A proline in an exposed loop, just past the end of a strand and beside a helical surface rich in alanine, is the most distinctive residue of this site. It belongs to a multi-ubiquitin domain-containing protein from Micrococcales, here the target of a 116-residue nanobody. All structures and binding outcomes below were computed, and none was measured in an experiment.

Target sequence: MSAEASKKPDNPSTYEIVVNGQLKEVPAATVTYASVGAIAFPEHAGNGDITFVITYRKAHEPKEGSLTEGGTVEVKHRGTVFNVTFTRRS

Starting nanobody: EVQLQASGGGLVQAGGSLRLSCAASRSLFSLWFMGWYRQAPGKQRELVASIIFPSTTYYPDSVKGRFAISRDNAENTVYLQMNSLKPEDTAVYYCNTRDPLDRQFWGQGTQVTVSS

Structure prediction before any mutation:
Amino acid sequence: MSAEASKKPDNPSTYEIVVNGQLKEVPAATVTYASVGAIAFPEHAGNGDITFVITYRKAHEPKEGSLTEGGTVEVKHRGTVFNVTFTRRS
Amino acid sequence: EVQLQASGGGLVQAGGSLRLSCAASRSLFSLWFMGWYRQAPGKQRELVASIIFPSTTYYPDSVKGRFAISRDNAENTVYLQMNSLKPEDTAVYYCNTRDPLDRQFWGQGTQVTVSS
Repeated sequence: MSAEASKKPDNPSTYEIVVNGQLKEVPAATVTYASVGAIAFPEHAGNGDITFVITYRKAHEPKEGSLTEGGTVEVKHRGTVFNVTFTRRS
Repeated sequence: EVQLQASGGGLVQAGGSLRLSCAASRSLFSLWFMGWYRQAPGKQRELVASIIFPSTTYYPDSVKGRFAISRDNAENTVYLQMNSLKPEDTAVYYCNTRDPLDRQFWGQGTQVTVSS
């Protein structure tokens, strides 16, 4: 059963981002180092032995760069892209 | 500011089930992380289930396949369904949320005791 898209959703807007090539949703335009890291690697969320290395592009000013601990990125409603890797500190 | 109220703990025999609830004082749409942690006497607090907005779940191997986290956005409530409980699941269980600025909020603990 396919639904005809005759009416737009009434739900609050979310922001669509791309993380490591996969489409993800976030509930606000401001994203943090911790939240992007956890989206990419949920098993490493909050792990003090892990350092995320995050770059981004197609954001609001600054349009691209690195997202480091304590930092934030303002994402566009759609199209902002993150690349996330990690290393172990110890 | 988010206030969390956890409930649903109790005493259950091994192999049994319990469902924990965590009611939030504000919309879950404003939160990027919702999770359940547990702490047994003499042990460190450990994550046992989480949802990353909107619906990405994670479970450590110790509970995978037995625990299921879910949420009801209309009621601003997060649930933890715990099945096939074992005595080693005995602990105080806490819910936790994190807002878009990564501020953390914790509920009071609810005791789960699994008898053999």

Residues are numbered sequentially along each chain, without an antibody numbering scheme. In the starting model, the nanobody's CDR1 placed W32 against target P27, A34, S35 and A38, and F29 against target P12. In CDR2, I52 met target A38 and P42, F53 lay across T14, E25, V26 and P27, P54 rested on E25, and Y58 covered P42 and E43. From CDR3, P100 reached target A28. All substitutions were in the nanobody, and each variant was built on and compared with the best design so far, the incumbent.

P54E+L101Y weakened the modelled interaction. Position 54 lost its packing on target E25, and position 101 its faint contact with T30 and T32. The pose shifted: nanobody D102 gained a hydrogen bond to target T32 and contact with A34, but W32, I52 and F53 left target P27, P42 and T14, respectively. Repulsion between the two glutamates may have contributed.

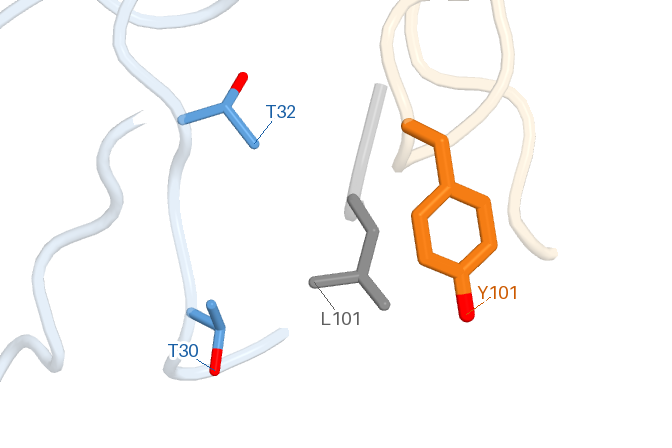
L101Y beside target T30 and T32, with the old side chain gray, the new one orange and target residues blue, as in all close-ups. Dashes in these pictures mark polar contacts in a single prediction; a bond that most other predictions lack is treated as absent in the text.

With D102L, predicted affinity fell sharply, and no reliable binding geometry emerged. The CDR3 aspartate had only grazed target T32 and A34. Its importance was not evident from such slight contact, although leucine cannot accept a hydrogen bond from a threonine hydroxyl as a carboxylate can.

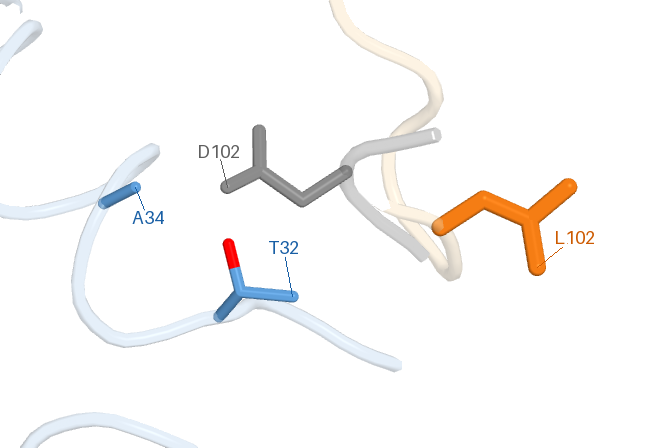
D102L with target T32 and A34.

W32Y+P100A lowered predicted affinity. The tryptophan had spanned target P27 and the helix, whereas tyrosine retained only S35. Alanine merely brushed target A28, T30 and T32, where proline had packed on A28. Both side chains were smaller, so lost nonpolar coverage was a plausible cause.

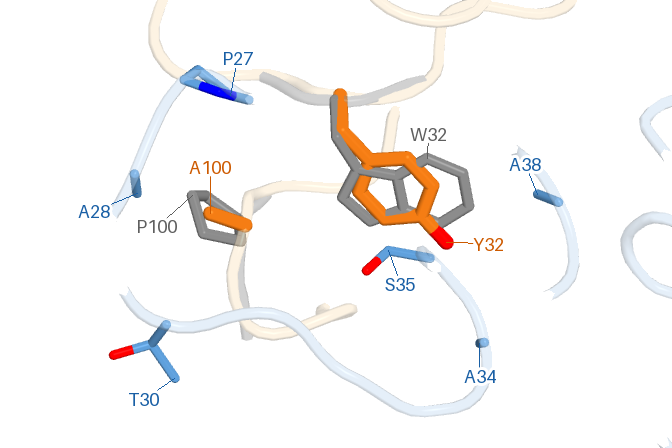
W32Y+P100A with target P27, A28, T30, A34, S35 and A38.

The modelled interaction became much weaker with F53M+Y58M, and the nanobody could not be placed with confidence. The rings had covered the target's E25–P27 stretch and its P42–E43 pair. Methionine is hydrophobic but flexible, and probably could not replace a flat aromatic face at one or both positions.

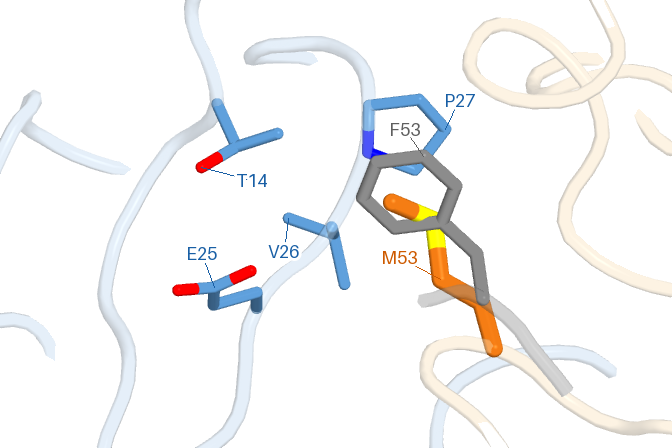
F53M with target T14, E25, V26 and P27.

For P54G, predicted affinity fell. Glycine made no stable contact in place of the packing on target E25, and the pose moved. Nanobody F53 and D102 picked up target S35 and A34, while the same contacts with P27, P42 and T14 were lost as with P54E+L101Y. Because this needed no added charge, the proline's shape and rigidity probably helped hold CDR2 in register.

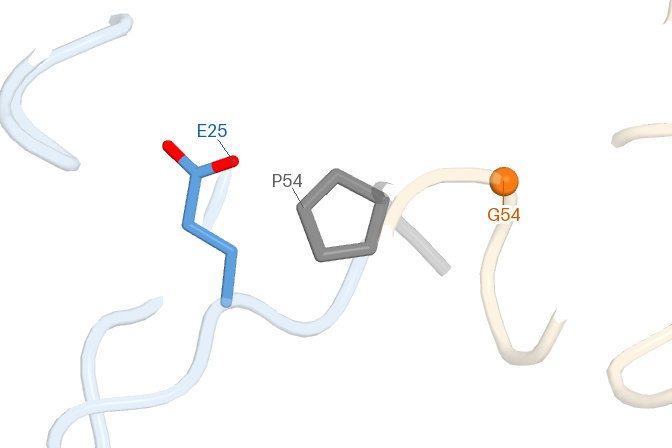
P54G with target E25.

F29Y+F53Y gave a weaker modelled interaction. Y29 left target P12 and only skimmed P27. Y53 still packed on target E25, V26 and P27, and now formed a hydrogen bond to T14. That bond did not yield a net gain, perhaps because a hydroxyl must give up water to enter an interface, though either substitution could have been responsible.

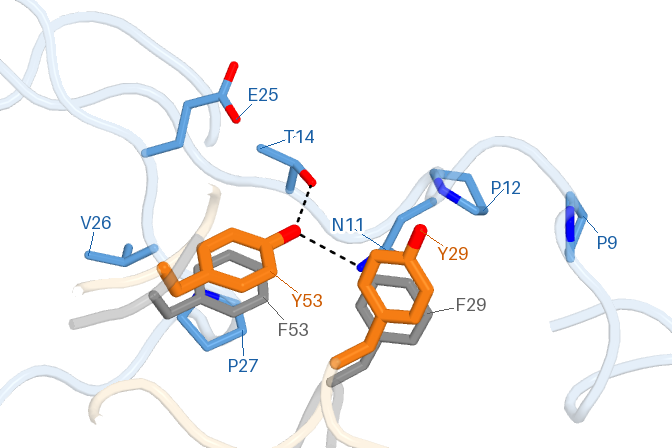
F29Y+F53Y with target P9, N11, P12, T14 and E25–P27.

Predicted affinity dropped steeply for I52M+D102N, which had no dependable pose. The branched isoleucine that had fitted against target A38 and P42 became a longer, flexible chain, and position 102, near target T32, kept its size but lost its charge. The two effects could not be separated.

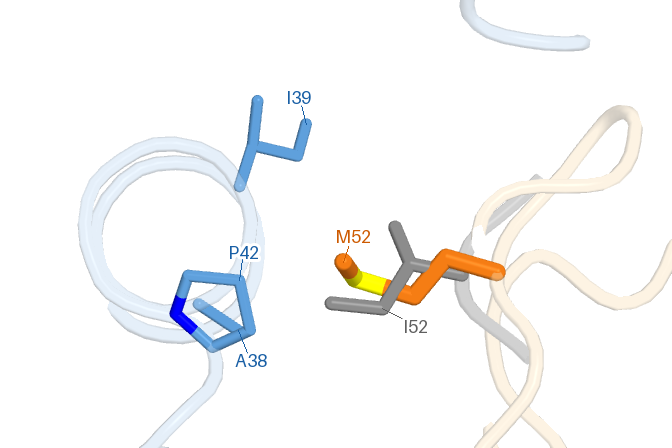
I52M with target A38, I39 and P42.

L31R left predicted affinity essentially unchanged. The CDR1 leucine had been at the fringe of target P27, and arginine formed no lasting contact, as would suit a position facing mostly solvent. The starting design remained the incumbent.

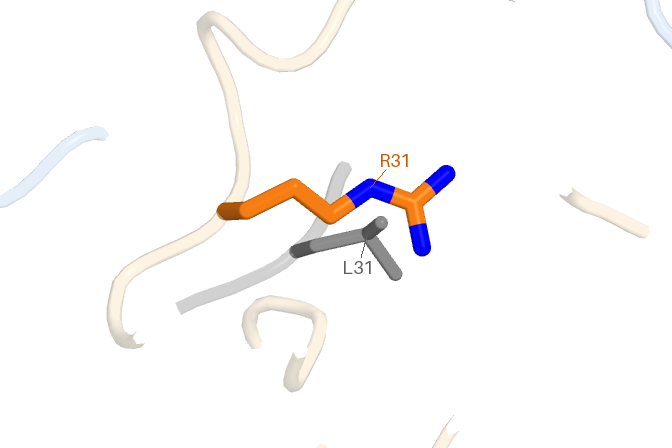
L31R, with no target residue close enough to be drawn.

F29S strengthened the modelled interaction, and this variant became the incumbent. Serine gave up the packing on target P12 and came only marginally near P27. The contacts did not explain the gain, but they suggested that the phenylalanine's hold on P12 had been dispensable.

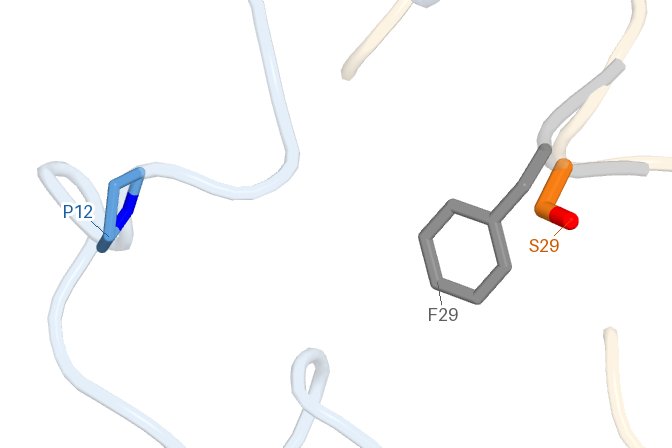
F29S with target P12.

P54Y+P100I caused a large fall in predicted affinity. Y54 packed on target P27 instead of E25, and I100 lost A28 and only grazed T32. In the shifted pose, nanobody F33 and D102 reached target A45 and A34, while W32, I52 and F53 lost target P27, P42 and E25, respectively. Once more, replacing P54 coincided with a displaced interface.

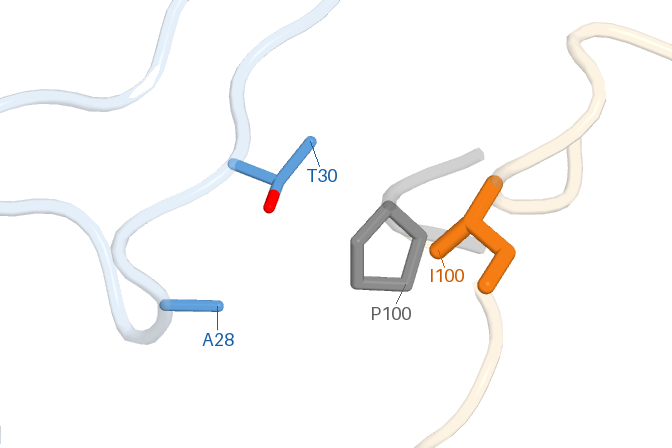
P100I with target A28 and T30.

With L31W+W32L, the modelled interaction weakened greatly. W31 found no stable partner, and L32 met only target S35 and I39. Nanobody F33 gained packing on target A45, and Y37 and D102 formed hydrogen bonds to the backbone of target A45 and A34, but I52 lost P42 and P100 lost A28. A tryptophan one position earlier apparently could not stand in for W32.

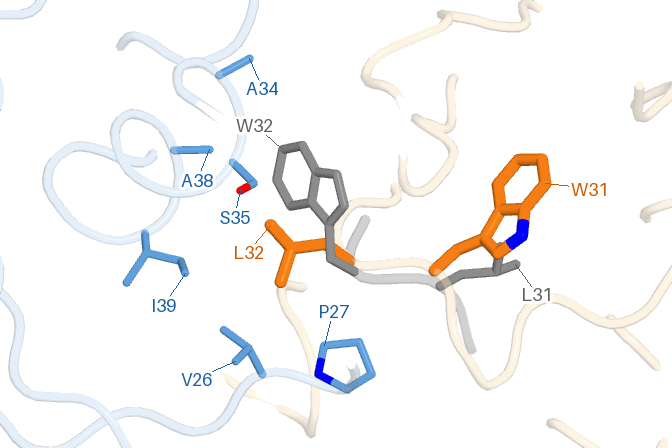
L31W+W32L with target V26, P27, A34, S35, A38 and I39.

Predicted affinity declined with S30Y+L101P. Position 30 stayed at the margin of target P27, and proline packed on target T30 as leucine did in the incumbent. The contacts therefore offered no explanation, although a second consecutive proline may have constrained CDR3 unfavorably.

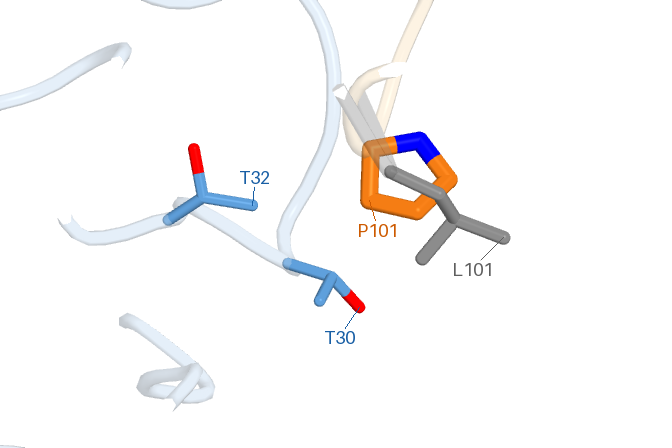
L101P with target T30 and T32.

S29R+L31F raised predicted affinity, and both substitutions were carried forward. Each position had only glancing contact with target P27 before and after, leaving the cause unclear. An indirect effect on CDR1 was possible, since in the new incumbent the contacts also differed further away, with nanobody D102 hydrogen bonded to target T32.

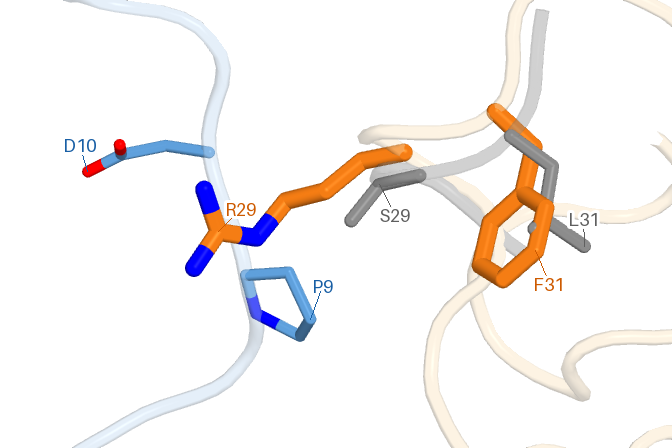
S29R+L31F with target P9 and D10.

F33M+F53M made the modelled interaction far weaker and left the pose uncertain. Nanobody F33 had scarcely reached target A45, whereas F53 had lain across T14 and E25–P27. Both variants containing F53M had now lost their pose, which pointed to that ring, although the substitution was never tested alone.

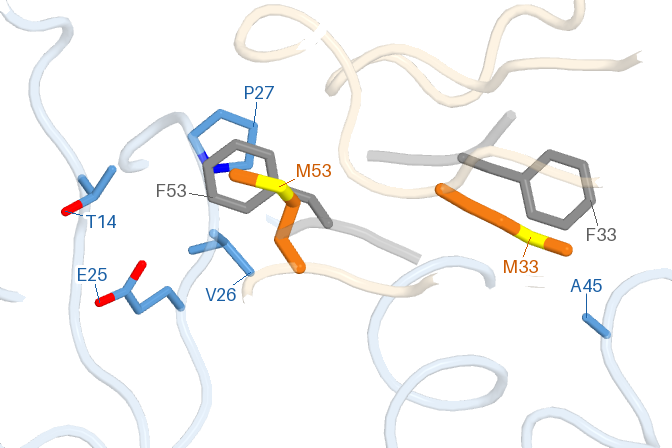
F33M+F53M with target T14, E25–P27 and A45.

For S30F+D102W, predicted affinity fell a long way, and no credible pose was obtained. S30 had been peripheral to target P27, but D102 both packed on target T32 and hydrogen bonded to it. A bulky indole would be expected to break that bond and might crowd the start of the helix.

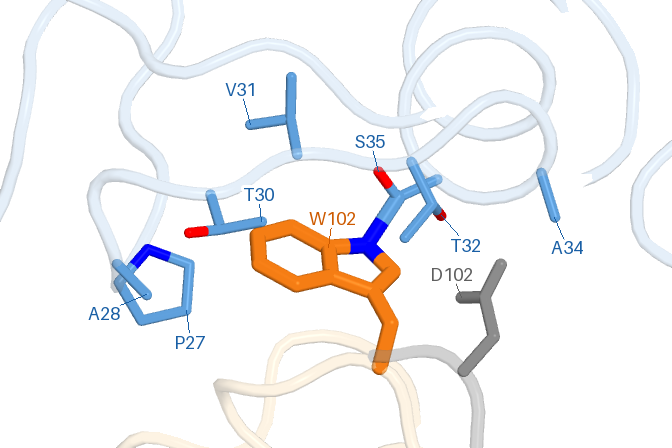
D102W with target P27, A28, T30–T32, A34 and S35.

The modelled interaction grew stronger with S55D+R98K, which became the incumbent. Position 55 in CDR2 had no stable target contact as either residue, and K98 in CDR3 lost the arginine's slight approach to target G46. Nanobody L101 regained packing on target T30, so the benefit may have come from a small adjustment of CDR3, attributable to neither substitution alone.

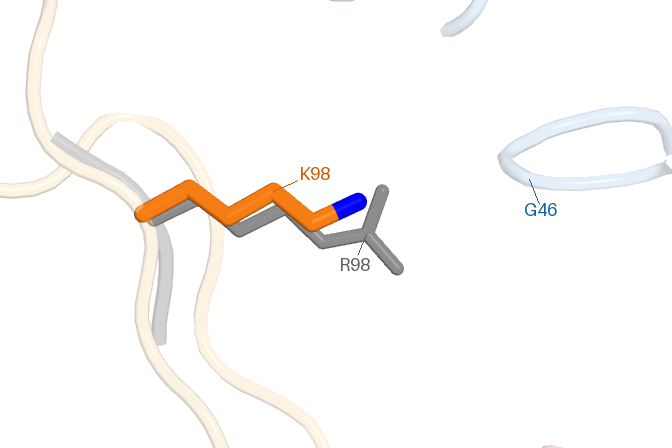
R98K with target G46.

Y58D+D102L sharply reduced predicted affinity and produced no trustworthy pose. It removed the ring covering target P42 and E43, put a negative charge near that glutamate, and eliminated the hydrogen-bond acceptor for target T32. D102L alone had had a similar effect on the starting design, so the separate cost of Y58D remained unknown.

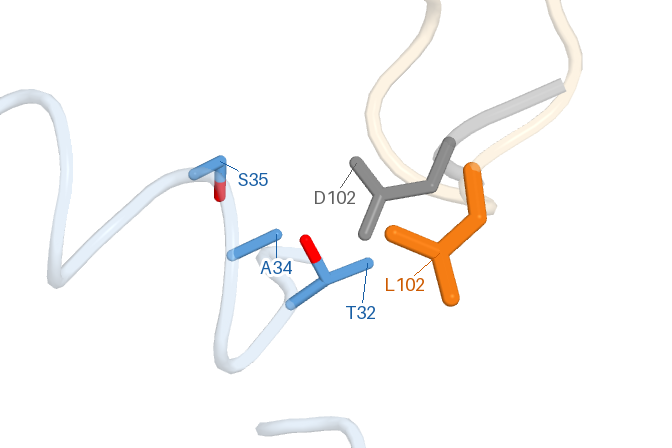
D102L with target T32, A34 and S35.

The best design overall carried F29R, L31F, S55D and R98K. Its predicted affinity was far higher than that of the starting nanobody, and its interface was modelled with confidence.

Final nanobody: EVQLQASGGGLVQAGGSLRLSCAASRSLRSFWFMGWYRQAPGKQRELVASIIFPDTTYYPDSVKGRFAISRDNAENTVYLQMNSLKPEDTAVYYCNTKDPLDRQFWGQGTQVTVSS

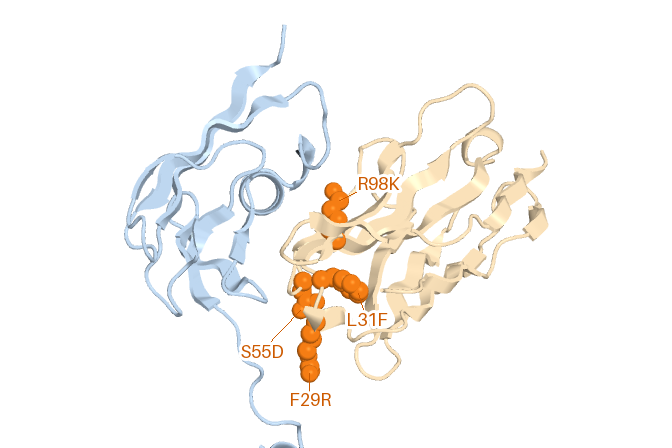
The final complex, with the target pale blue, the nanobody pale orange and the side chains that differ from the start shown as orange spheres.

For this target, the predictions favored a largely nonpolar binding surface with a polar anchor at its edge. They favored a broad tryptophan at nanobody position 32 bridging target P27 and the helix, a branched aliphatic residue at 52 against A38, I39 and P42, and aromatic rings at 53 over T14 and E25–P27 and at 58 over P42 and E43. Proline was preferred at 54 against target E25. In CDR3, P100 and L101 covered target A28 and T30, while aspartate at 102 supplied the hydrogen bond to T32. Only the preferences at 54 and 102 were supported by single substitutions, and the others rested on paired ones.

The models argued against shrinking the aromatic residues or exchanging them for methionine, replacing P54, removing the carboxylate at 102, and accepting new hydrogen bonds at the expense of existing packing. Predicted gains came from variants altered at the periphery, at positions 29, 31, 55 and 98, with the central side chains left intact.